The target is a thioredoxin from Halogranum, a member of a family of small proteins that carry out thiol-disulfide exchange. Its site is built mostly from loops, with one residue from a helix and one from a strand, and the binder is a 124-residue nanobody.

Target sequence: MTVRLKDFYADWCGPCKTQDPILEELEADYPDVSFEKVDVDDEQEIANQYQVRSLPTLIVENDDGVVDRFVGVTQREDIESALKQAGA

Starting nanobody: QVQLQESGGGLVQAGGSLRLSCAASGRTFSLNTMGWFRQAPGKEREFVAAVILKAGRTYYADSVKGRFTISRDNAKNTVFLQMNSLKPEDTAVYYCAGSDEILIGEEPEDYDYWGKGTQVTVSS

The two are predicted to dock like this:
Amino acid sequence: MTVRLKDFYADWCGPCKTQDPILEELEADYPDVSFEKVDVDDEQEIANQYQVRSLPTLIVENDDGVVDRFVGVTQREDIESALKQAGA
Amino acid sequence: QVQLQESGGGLVQAGGSLRLSCAASGRTFSLNTMGWFRQAPGKEREFVAAVILKAGRTYYADSVKGRFTISRDNAKNTVFLQMNSLKPEDTAVYYCAGSDEILIGEEPEDYDYWGKGTQVTVSS
Repeated sequence: MTVRLKDFYADWCGPCKTQDPILEELEADYPDVSFEKVDVDDEQEIANQYQVRSLPTLIVENDDGVVDRFVGVTQREDIESALKQAGA
Repeated sequence: QVQLQESGGGLVQAGGSLRLSCAASGRTFSLNTMGWFRQAPGKEREFVAAVILKAGRTYYADSVKGRFTISRDNAKNTVFLQMNSLKPEDTAVYYCAGSDEILIGEEPEDYDYWGKGTQVTVSS
């Protein structure tokens, strides 16, 4: 089961920068999970595909589809629970 | 919570201008997005414009681009909507809206706080 986390962000988004160190710690602890950054100013079609309407938004998915999504700065515990639910 | 109060509505001839104001009060430190929606009789509430308060990033509905300008005064938690080249089709109740989230969409259900609205009437 391939587990992916998409981090929807923008360079002008202050709370997105608050989210970054939390994701960096998780990435170090979950090397088999693909952490993908999606700049909503550059990749509007992807943001629309996932119906992202606020920032930051995190989407955890696997081969079966979207497992969970989070709006706003999200703490490690909630993200980690979703990663494990997805198969990590 | 946050309270929003609109002002500046009224009657204006087509081609004219109005400036709407929206003052936010209460727990405004968490407020990240403010914007404007409008509702004409018999129609759904529609997005007009929004601003991300801390970044200054603005968004506009296609129907108002080039005619309307949203701006902010962060010192007073106030946003403005400058409406130029007004058309009869702009006639509506204009609502100020706000959210604690940084919103990049146009959906009214994503906004947490709403003003009572101010009438704008554009005569031909």

The site comprises target loop residues W12, C13, V40, D41 and V52 to L55, helical P15 and strand residue V71. The nanobody's CDR2 loop lies against W12, while its CDR3 loop also makes backbone hydrogen bonds with target R53 and L55. Numbering is sequential along each chain, rather than by an antibody scheme.

Every structure and every verdict on binding here comes from computation, not measurement. Each step makes substitutions in the parent sequence, the best nanobody so far, and is compared with it.

## Step 1: I52N+A55G

Our model estimates that I52N+A55G greatly diminishes binding. In the parent, both CDR2 residues rest against target W12, but the variant cannot be placed reliably. A polar amide and a glycine probably offer the indole too little nonpolar surface, though their effects cannot be separated.

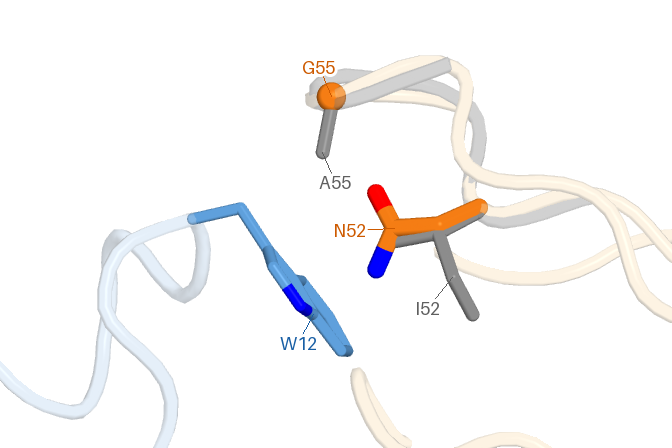
I52N+A55G laid onto the parent's pose near target W12, with old side chains gray, new ones orange and target residues blue. These views use one predicted model apiece and draw its polar contacts as dashes; some don't hold up in repeat predictions, and the text doesn't count them.

## Step 2: I52Y+E107D

The predicted affinity of I52Y+E107D comes out far behind the parent's. Binder Y52 still meets target W12, and in CDR3, D107 forms a salt bridge with target R53 where E107 only packed. However, binder I104 loses contact with W12, and binder G105 loses its backbone hydrogen bond to R53. One or both substitutions seem to disturb CDR3.

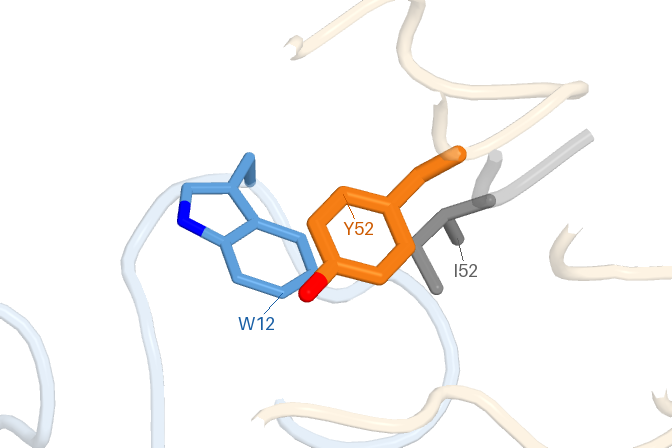
Close-up of I52Y with target W12.

## Step 3: D110Y

If D110Y is made, binding is predicted to be comparable. This CDR3 position trades a salt bridge with target R53 for packing against it, while binder E107 picks up a salt bridge to the same arginine. That exchange may explain the tie, and the parent keeps D110.

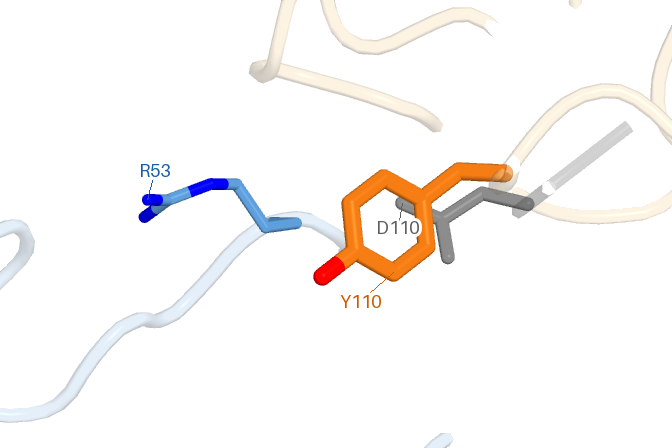
Close-up of D110Y with target R53.

## Step 4: I104Q+E107Y

The model estimates that I104Q+E107Y sharply weakens binding. Binder I104 normally nestles among target W12, V40, V52, R53 and L55 and hydrogen-bonds to R53 through the backbone, while binder E107 leans on R53. The variant has no dependable pose. Glutamine plausibly suits this largely hydrophobic pocket poorly, but the tyrosine may also contribute.

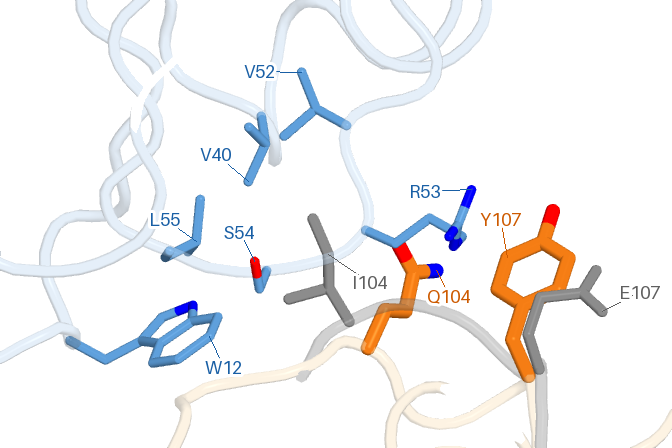
I104Q+E107Y laid onto the parent's pose, with target W12, V40 and V52 to L55.

## Step 5: I52W

Set against the parent, I52W falls far behind in computed affinity. Tryptophan contacts target W12 just as isoleucine does, so the contacts do not explain the loss. Together with step 2, it suggests that a bulky ring fits badly at binder position 52.

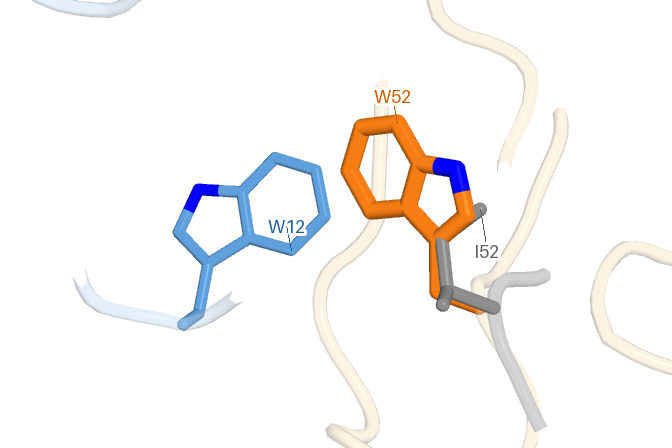
Close-up of I52W with target W12.

## Step 6: I104E

With I104E, binding is expected to be much poorer. The isoleucine's hold on the target pocket gives way to no trustworthy arrangement at all. Target R53 is nearby, but the likely cost of burying a carboxylate among valines and a leucine seems to outweigh any attraction.

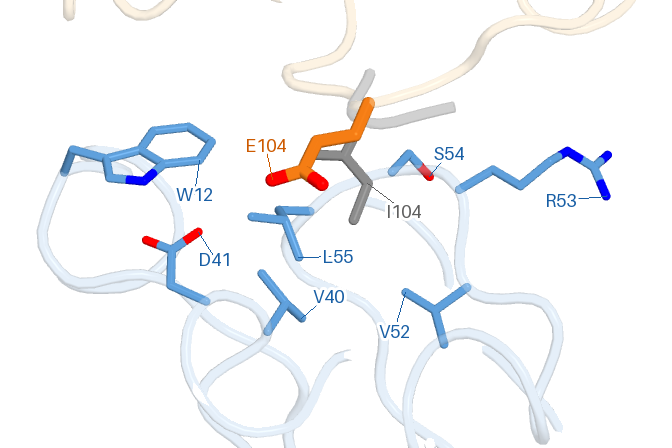
I104E laid onto the parent's pose, with target W12, V40, D41 and V52 to L55.

## Step 7: I104Y

Our model estimates a large drop in binding for I104Y. Tyrosine keeps the backbone bond to target R53, packs against V40 and R53, and adds a hydrogen bond to the V40 backbone. It gives up target W12, V52 and L55, suggesting that filling the pocket matters more than an extra polar contact.

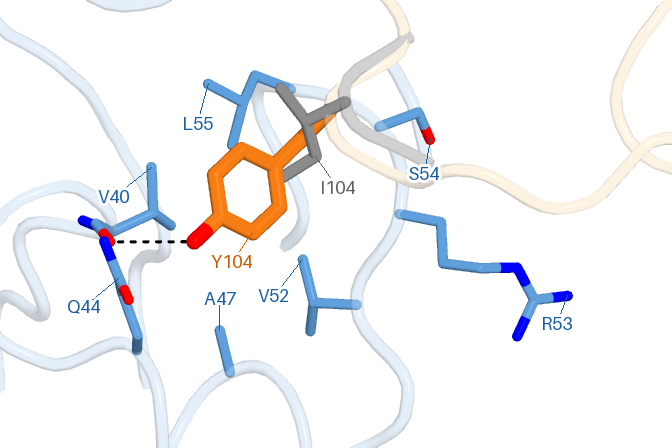
Close-up of I104Y with target V40, Q44, A47 and V52 to L55.

## Step 8: R57D+L103A

The predicted affinity of R57D+L103A comes out far behind. In the parent, CDR2's R57 lies on target W12 and pairs with target D41, while CDR3's L103 only grazes target R53 and S54. The variant finds no convincing pose. Aspartate may repel D41, or the leucine may help shape its loop.

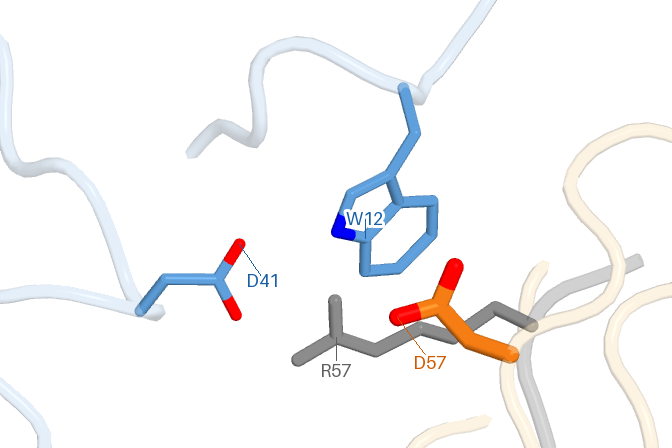
Close-up of R57D with target W12 and D41.

## Step 9: Y59L

If Y59L is made, modelled binding is much poorer. CDR2's Y59 only brushes target W12, yet with leucine the complex cannot be placed with confidence. So light a contact hardly explains the loss; perhaps the ring supports neighboring binder residues.

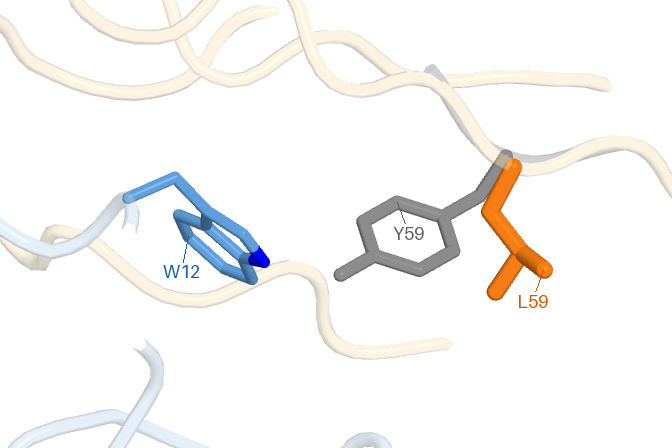
Y59L laid onto the parent's pose, with target W12.

## Step 10: I104K

The model estimates that I104K greatly diminishes binding. Where isoleucine fills the target pocket, lysine yields no reliable pose. Both signs of charge now fare badly, which points to a need for a well-fitting nonpolar side chain.

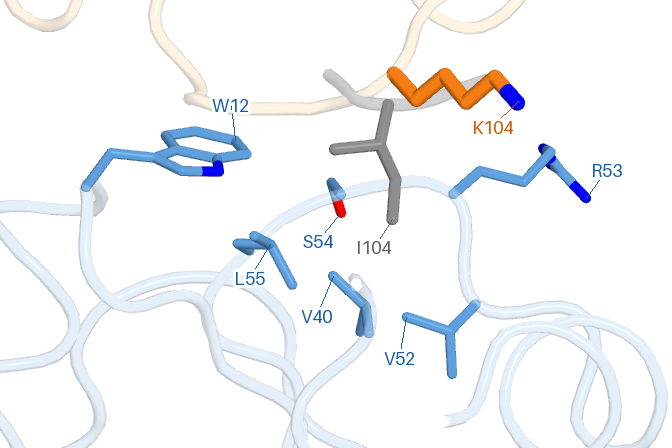
I104K laid onto the parent's pose, with target W12, V40 and V52 to L55.

## Step 11: E101D+G105S

In computed affinity, E101D+G105S trails the parent by a wide margin. In CDR3, E101 skims target S54 and V71, and G105 makes a backbone hydrogen bond with target R53. The variant's placement is uncertain. Shortening the acid or restricting the flexible glycine position could each upset the loop.

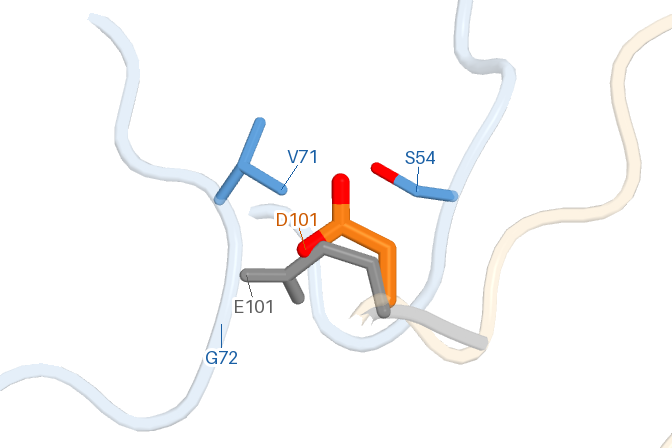
E101D laid onto the parent's pose, with target S54, V71 and G72.

## Step 12: Y59F+G105S

If Y59F+G105S is made, binding is predicted to be better. Binder F59 packs against target W12, which tyrosine scarcely reached, and binder S105 keeps the backbone bond to target R53 while adding side-chain contact. Either could supply the gain. Serine is evidently tolerated here, which casts suspicion on E101D in step 11. Both substitutions enter the parent sequence.

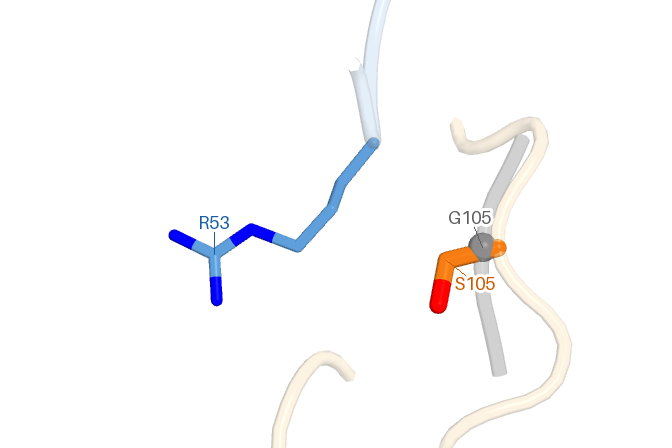
Close-up of G105S with target R53.

## Step 13: R57A

Our model estimates that R57A leaves binding about unchanged. Alanine still touches target W12 but cannot form the salt bridge with target D41. That bridge appears dispensable, perhaps because water competes well for charges at a surface. With no clear gain, the parent retains R57.

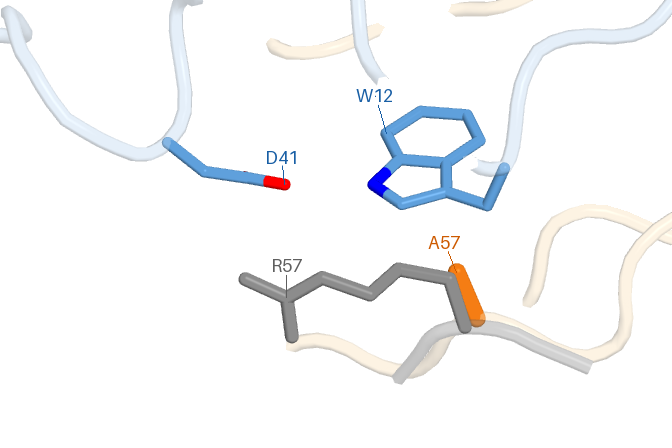
Close-up of R57A with target W12 and D41.

## Step 14: F59Y

The predicted affinity of F59Y comes out behind the parent's. Restoring the hydroxyl reduces the packing on target W12 to a glancing touch. Because binder S105 stays in place, this step isolates the benefit of phenylalanine, whose wholly nonpolar ring presumably settles more easily against the indole. F59 stays.

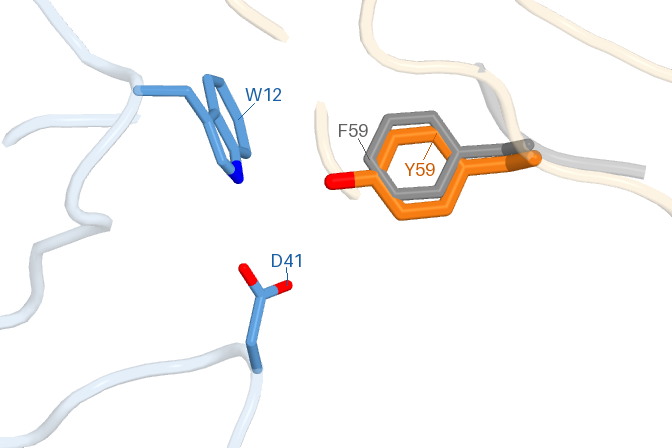
Close-up of F59Y with target W12 and D41.

## Step 15: I104L+S105E

With I104L+S105E, binding is expected to be much poorer. Leucine keeps most of the pocket contacts but misses target V52, and glutamate preserves serine's contacts with target R53. Binder E101 also loses a hydrogen bond to target S54 that the current parent makes. Altered branching at 104 or a larger, charged residue at 105 could be responsible.

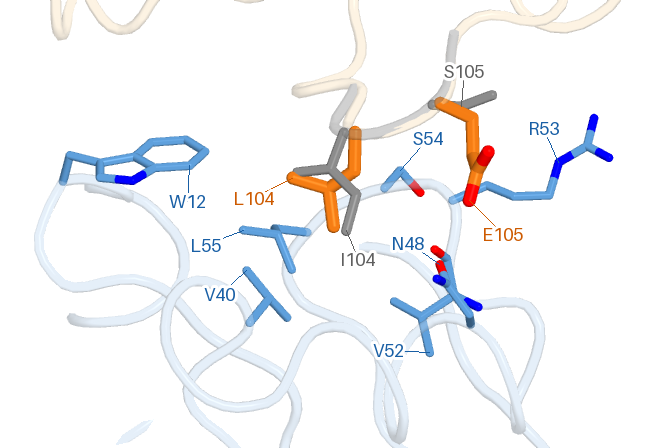
Close-up of I104L+S105E with target W12, V40, N48 and V52 to L55.

## Step 16: S105A

The model estimates that S105A boosts binding. Alanine makes the same backbone bond and packing with target R53 as serine, so the contacts leave the gain unexplained. A methyl group may simply sit against arginine's carbon chain more comfortably than a hydroxyl does. A105 joins the parent sequence.

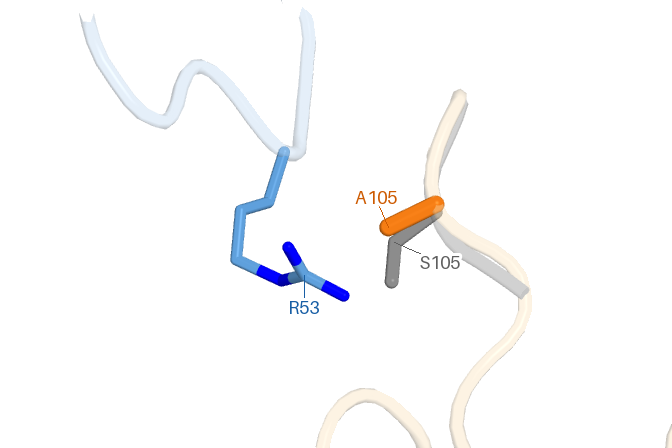
Close-up of S105A with target R53.

## Step 17: E101Y+I104Y

The computed affinity of E101Y+I104Y falls far short of the parent's. The substitutions replace binder E101, which packs and hydrogen-bonds with target S54, and the pocket-filling I104, and no credible pose remains. I104Y alone is very costly in step 7, so this says little about tyrosine at 101.

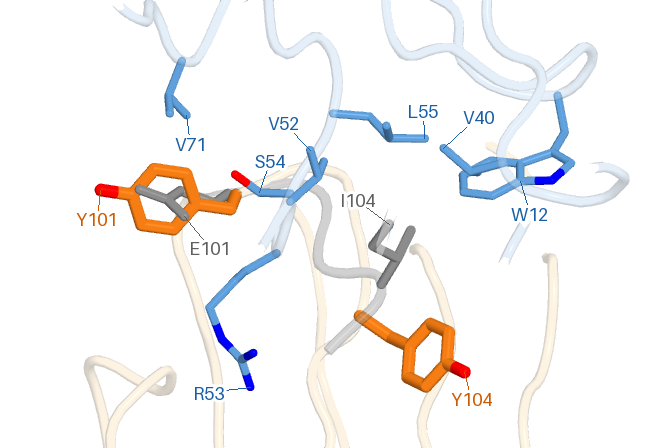
E101Y+I104Y laid onto the parent's pose, with target W12, V40, V52 to L55 and V71.

## Step 18: F59E

If F59E is made, binding is predicted to be much poorer. The phenyl ring against target W12 is gone, and the variant cannot be positioned reliably. Since leucine also fares badly here, losing the ring may matter as much as gaining a charge.

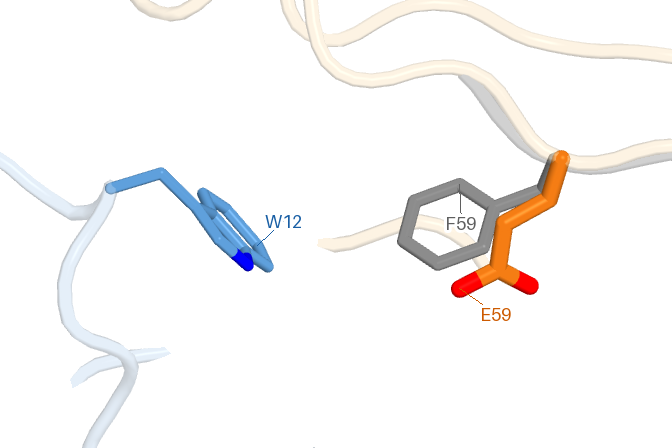
F59E laid onto the parent's pose, with target W12.

## The resulting design

The best design is that of step 16, which differs from the start by Y59F+G105A. It is predicted to bind better than the starting nanobody, and its interface is modelled with confidence.

Final nanobody: QVQLQESGGGLVQAGGSLRLSCAASGRTFSLNTMGWFRQAPGKEREFVAAVILKAGRTFYADSVKGRFTISRDNAKNTVFLQMNSLKPEDTAVYYCAGSDEILIAEEPEDYDYWGKGTQVTVSS

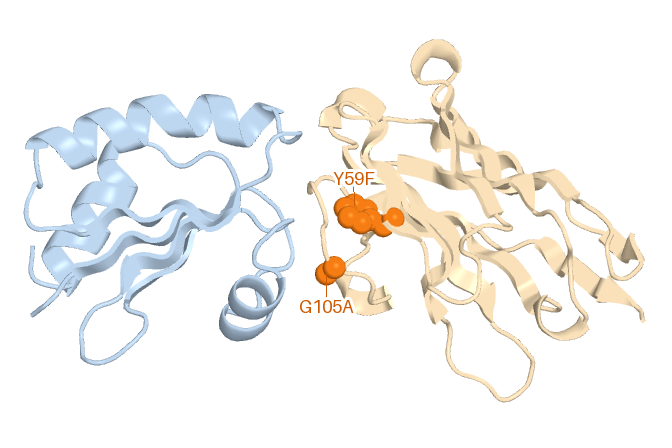
The whole final complex, with the target pale blue, the binder pale orange and the side chains that differ from the start as orange spheres.

## What this target wants

The predictions favor a close, nonpolar fit around target W12, supplied by binder I52, A55, F59, I102 and I104. Position 59 prefers an aromatic ring without a hydroxyl, whereas 52 does best as isoleucine and appears to reject large rings. In CDR3, I104 fills the pocket lined by target W12, V40, V52, R53 and L55. Charged residues and tyrosine are heavily penalized there, and glutamine and leucine, tried only in pairs, also fare badly.

The favored designs keep the backbone hydrogen bonds from binder 102 to target L55 and from 104 and 105 to target R53. Position 105 prefers small, nonpolar alanine to serine, and E101 is best left beside target S54, although it is never varied alone. The salt bridges from binder R57 and D110 are individually replaceable, though an acid at 57 remains suspect. Above all, the predictions argue against trading snug hydrophobic packing for bulk, charge or an extra polar contact.